The target is an MbcA/ParS/Xre antitoxin family protein from Oceanospirillales.

Target sequence: MTSTNAREVPDEALVLGTAIANLRPLLDLTHAELHKIIGRDRKTIARSGIEPASPSGQLATLLIRVYRSAHVLMGDDNGVIHWLNTRNKAFGRQPKELLFTTQGLVSVVSYLDAHRGKV

Starting minibinder: QPESIDSIKLKIIIAEVLIKYSRKKIKKIEEEGGDSEEGKEKIEKLKEKIAKYKEMKRKYERMLEEAEQ

This is the structural model for those sequences.
Amino acid sequence: MTSTNAREVPDEALVLGTAIANLRPLLDLTHAELHKIIGRDRKTIARSGIEPASPSGQLATLLIRVYRSAHVLMGDDNGVIHWLNTRNKAFGRQPKELLFTTQGLVSVVSYLDAHRGKV
Amino acid sequence: QPESIDSIKLKIIIAEVLIKYSRKKIKKIEEEGGDSEEGKEKIEKLKEKIAKYKEMKRKYERMLEEAEQ
Repeated sequence: MTSTNAREVPDEALVLGTAIANLRPLLDLTHAELHKIIGRDRKTIARSGIEPASPSGQLATLLIRVYRSAHVLMGDDNGVIHWLNTRNKAFGRQPKELLFTTQGLVSVVSYLDAHRGKV
Repeated sequence: QPESIDSIKLKIIIAEVLIKYSRKKIKKIEEEGGDSEEGKEKIEKLKEKIAKYKEMKRKYERMLEEAEQ
């Protein structure tokens, strides 16, 4: 199979933008909260998507990984939302509070990955 | 350069999110009066999106299988 022109393949930026826009309600986030987490507002995402290699794209990728890893552990969307909004002893706060900084977001991903691959 | 295994896995997760949200919207429309003409049109468009996202998912699943051999 030969790829001759990128125009025949879905735009990765638009696809990632759509995925993160869809993820927002799955995590019970407001538009303002999502904007704060990934640094890109709703209208810009809808118009231009999110370039995967950009700073906002990397943050969007991390948030998607949080969702997937939490869903694996919790079993359904309500469980993910509940976990995010319940004080967690390991963090001393709700995990959702950590999503709003890059270091916090990485910490949540690392925590979830560790619990999926327990030894 | 071929796509990394981590990038392929991410694309699969992205497709899963897109499908899940679309199915959730269909279910909500059905619960709120999916028998209206507007409801039926919305559901049909969402089913078309799901088909497209399922094709995307299958593409990357094949790529992952090849990459992990």

All structures and binding effects here were predicted by computer, not measured in a lab.

The first mutant was I13W+I14W, in the binder's first helix. I13 had packed against target I64 and R68, while I14 only grazed target V15, L16, A19 and I64. The model suggested that the pair left affinity far lower than before. No reliable binding pose emerged. Two tryptophans were probably too bulky to fit, though neither could be blamed individually, and the starting design remained the current lead.

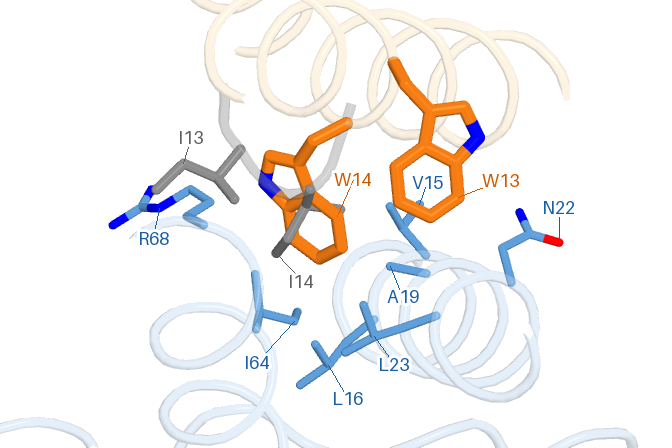
I13W+I14W near target V15, A19, I64 and R68, with old side chains gray, new ones orange and target residues blue. Dashes in these pictures mark polar contacts in a single prediction; the description keeps to bonds found in a majority of the models.

K11R changed a first-helix lysine that formed a salt bridge with target E12. The modelled interface was plausibly less stable, and the substitution was dropped. Arginine kept the bridge and also packed against E12, so the local contacts did not explain the decline. Farther along, binder K20 lost its packing on target D77.

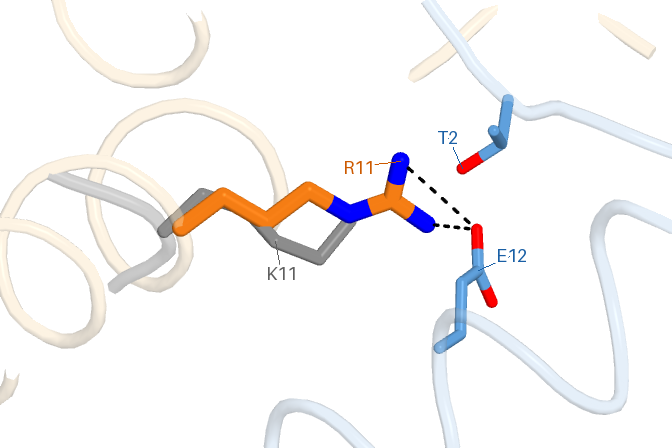
K11R with target T2 and E12.

E16T replaced the first-helix glutamate that paired with target R68. It was flagged for a possible large affinity loss and discarded. The binder had no convincing placement on the target. The missing salt bridge need not have been the cause: threonine branches close to the backbone and may have suited this helical position poorly.

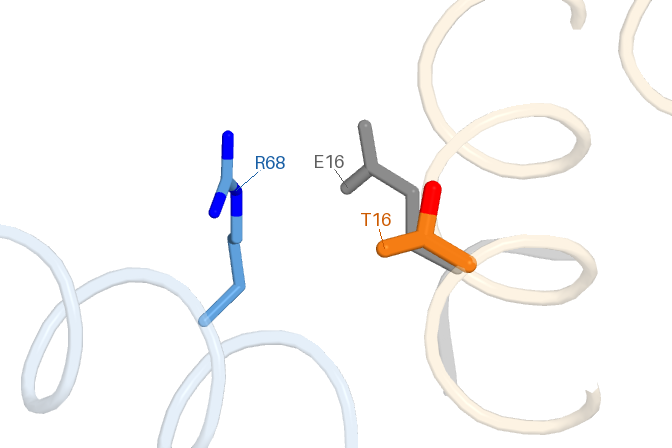
E16T with target R68.

Y53R was in the binder's second helix, where the tyrosine only brushed target T18. Predicted affinity fell, so Y53 stayed. Arginine made no lasting target contact, and binder M56 came off target V15. The ring may have helped position the second helix.

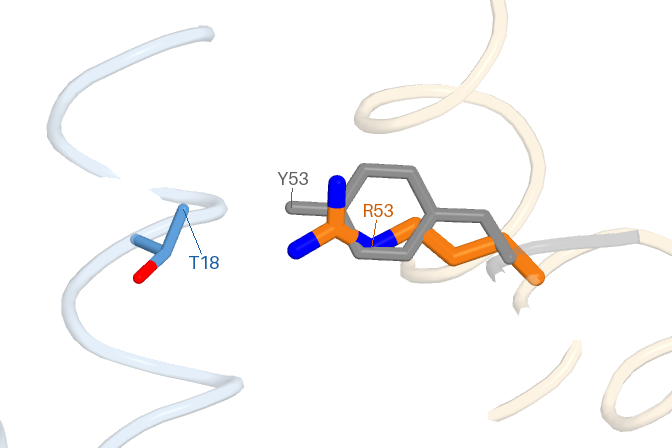
Y53R with target T18.

V17A shortened a first-helix residue that rested on target L23 and Y67. The modelled interface was plausibly far less stable, and the current lead was unchanged. No dependable pose was found, probably because alanine left too much of this hydrophobic patch uncovered.

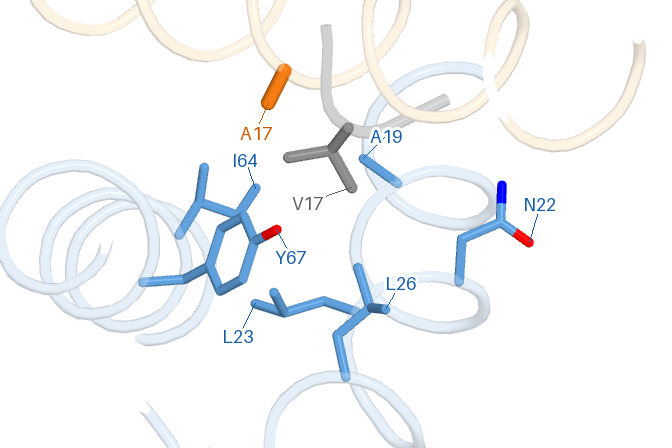
V17A with target L23, I64 and Y67.

One helical turn along, Y21H replaced a tyrosine lying against target N22 and P25. This raised a flag for possible affinity loss and was not kept. Histidine still touched N22 but lost P25, and binder K20 stopped packing on target Y67. The smaller, more polar ring likely made a poorer partner for proline.

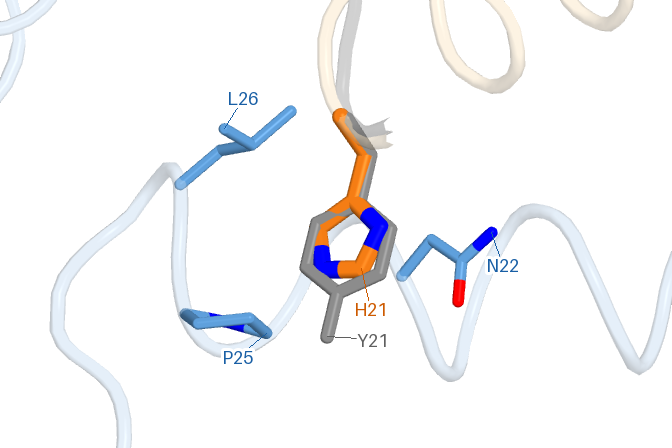
Y21H with target N22, P25 and L26.

I14T+L18F altered the lightly engaged I14 together with L18, which packed on target T18 and A19. The model put affinity far below that of the current lead, which stayed in place. There was no trustworthy pose to inspect. Added polarity at 14 or crowding at 18 could each have been responsible.

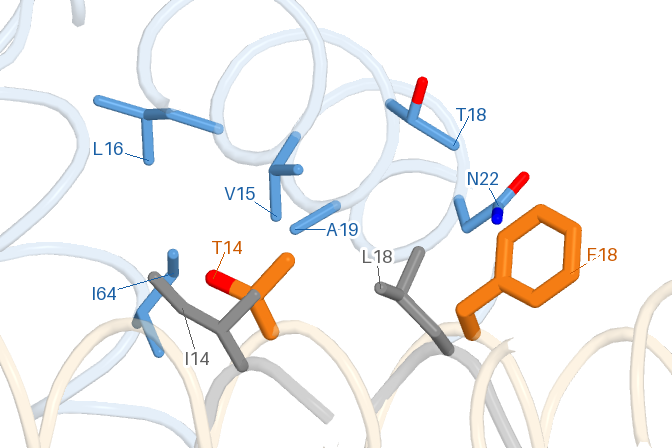
I14T+L18F with target V15, T18, A19 and I64.

E16M returned to the glutamate bridging to target R68. The modelled interface was plausibly about as stable as before, and E16 was retained. Methionine had no steady target contact, while binder K11 gained packing on target E12. The salt bridge thus looked dispensable, and methionine's ease in helices might explain why it was tolerated where threonine was not.

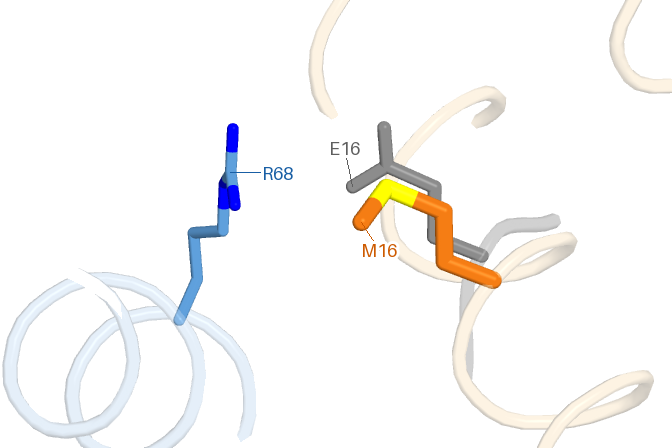
E16M with target R68.

K20N replaced a first-helix lysine that packed on target Y67 and D77, hydrogen-bonded to H71 and formed a salt bridge with D77. It was flagged for a possible affinity gain and became the current lead. Asparagine traded those contacts for a hydrogen bond to Y67. Binder K11 gained packing on target E12 and binder Y21 on target L26, although binder M56 left target V15. A shorter polar side chain may have let the helix settle more comfortably.

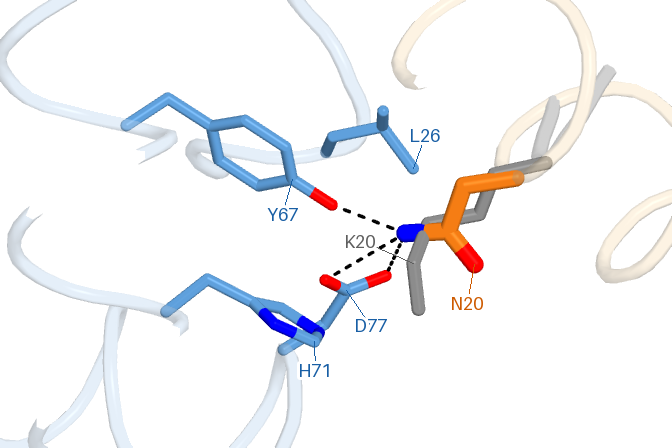
K20N with target Y67, H71 and D77.

On that background, V17A+L18M changed the valine on target L23 and Y67 and the leucine on target T18 and A19. The model suggested much lower affinity, and the pair was rejected. No credible pose formed. V17A had already done this alone, so little could be learned about methionine at 18.

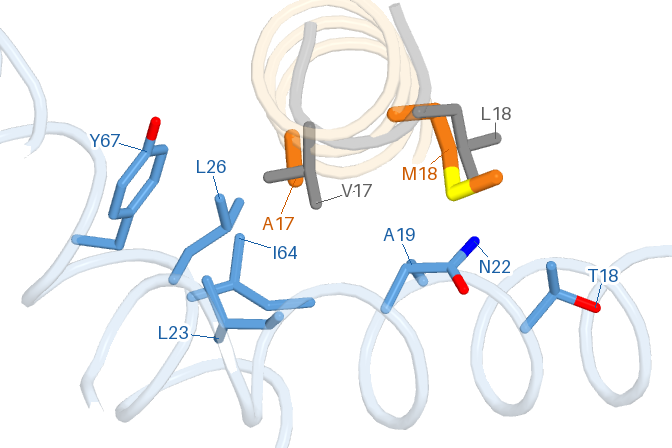
V17A+L18M with target T18, A19, L23 and Y67.

L18T changed only the leucine covering target T18 and A19. The modelled interface was plausibly much less stable, so leucine stayed. Threonine merely grazed target N22. Binder I14 picked up target V15 and binder V17 picked up N22, but binder L10 and K11 lost their packing on target T61 and E12, respectively. Without leucine's nonpolar reach, the helix seemed to have shifted.

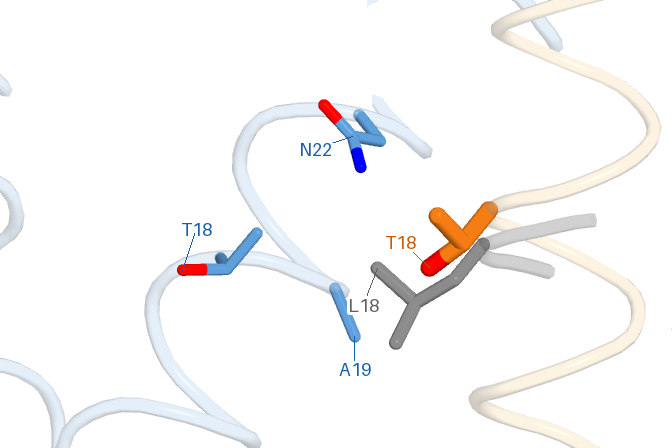
L18T with target T18, A19 and N22.

V17S put a hydroxyl in place of the valine's contact surface against target L23 and Y67. The flag was for a possible steep affinity loss, and the mutant was set aside. As with alanine, the binder had no reliable placement. Serine was presumably too small, and its polarity would not have helped.

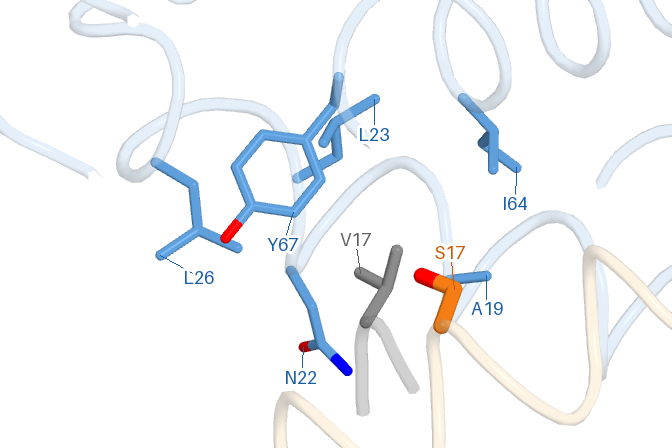
V17S with target L23, I64 and Y67.

V17I lengthened the same valine, on target L23 and Y67, by one carbon. The model suggested higher affinity, and the mutant, now carrying V17I+K20N, became the current lead. Isoleucine kept both contacts and reached target I64, apparently filling space that valine had left. Binder L10 also gained I64, while binder N20 and K24 took over from Y21 in packing on target L26.

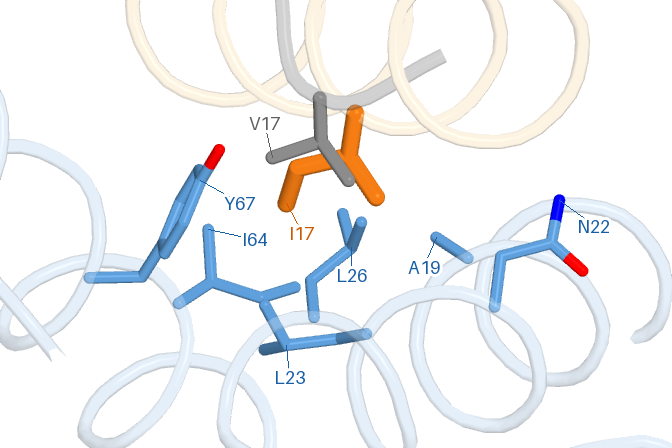
V17I with target L23, I64 and Y67.

E16S was another substitution of the glutamate paired with target R68. The modelled interface was plausibly about as stable as before, and the change was not carried forward. Serine made no persistent target contact. With both serine and methionine tolerated, threonine's problem looked more like its branched shape than its lack of charge.

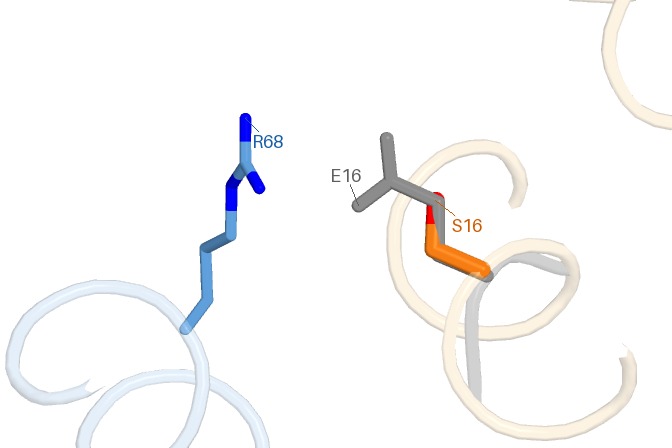
E16S with target R68.

N20L replaced the asparagine, which in the current lead packed on target L26 and hydrogen-bonded to target Y67 and D77. It drew a flag for a possible large affinity loss and was dropped. Leucine packed on Y67, and binder Y21 regained L26, but both hydrogen bonds were gone. Since leucine is close to asparagine in size, the position probably needed a polar group.

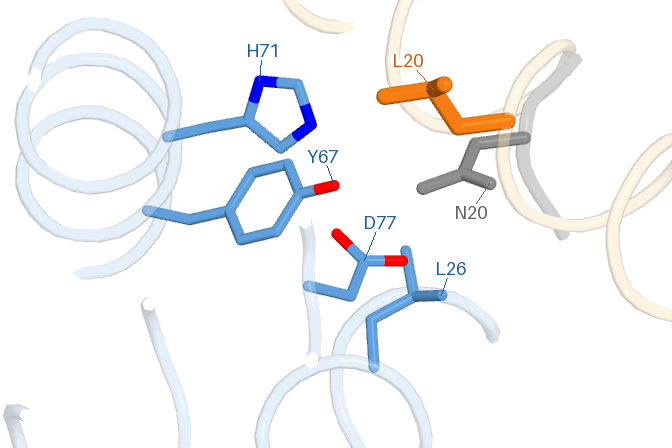
N20L with target L26, Y67 and D77.

L10M+N20H changed the first-helix leucine on target T61 and I64, along with the asparagine that touched target L26 and bonded to Y67 and D77. Predicted affinity rose, and this became the current lead. Methionine kept leucine's contacts and extended to target R65. Histidine packed on L26 and D77 and hydrogen-bonded to D77. Binder Y21 and M56 recovered target L26 and V15, respectively, while binder I13 lost target I64, I14 lost A19 and I17 lost L23. Methionine's reach or histidine's polar ring could have supplied the gain, but neither was tested alone.

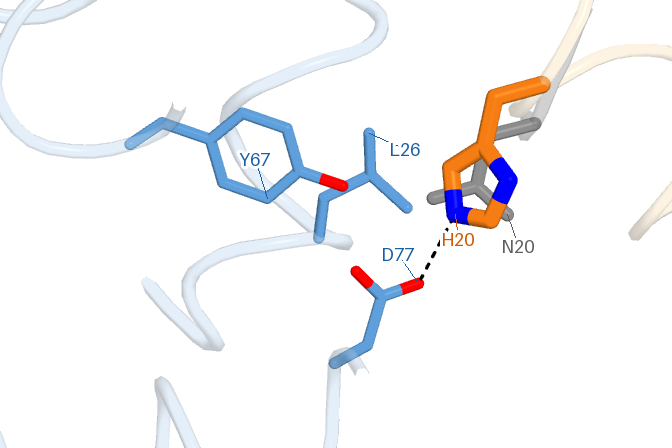
N20H with target L26, Y67 and D77.

S7K+M63E changed one residue in each binder helix, neither in steady contact with the target. The modelled interface was plausibly about as stable as before, and the current lead stood. Neither new side chain engaged the target, which probably explained why the charges mattered so little.

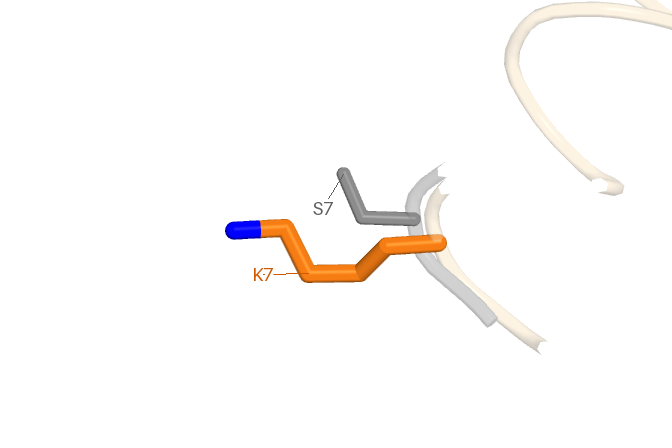
S7K, with no target residue close enough to be drawn.

The best design overall carried L10M+V17I+K20H relative to the start. It was predicted to bind far better, with a confidently modelled interface.

Final sequence: QPESIDSIKMKIIIAEILIHYSRKKIKKIEEEGGDSEEGKEKIEKLKEKIAKYKEMKRKYERMLEEAEQ

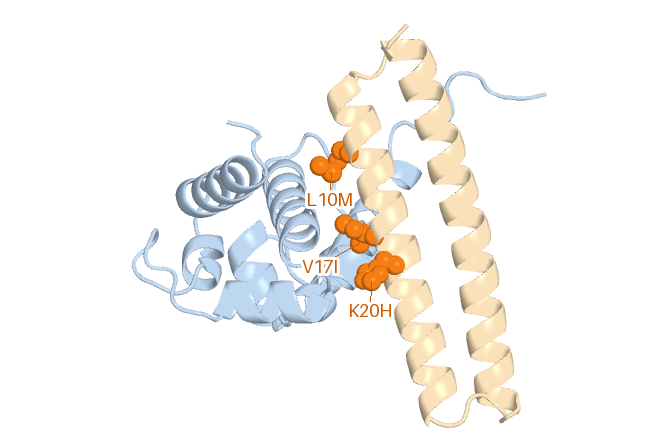
The whole final complex, with the target pale blue, the binder pale orange and side chains that differ from the start as orange spheres.

For this target, the predictions favored a binder whose first helix laid medium-sized hydrophobic side chains against the target's helices. Isoleucine did best at binder position 17, against target I64 and Y67, and leucine at 18, over target T18 and A19. The isoleucines at 13 and 14 were retained, and methionine at 10 lay across target T61, I64 and R65. Position 20 favored a compact hydrogen-bonding residue near target Y67 and D77, either asparagine or, alongside M10, histidine. Tyrosine was preferred to histidine at 21, against target N22 and P25, and to arginine at 53. Lysine did better than arginine at 11, opposite target E12, whereas the salt bridge from 16 to target R68 appeared optional.

The predictions argued against small residues at 17, threonine at 16 or 18, leucine at 20, and the combinations I13W+I14W and I14T+L18F.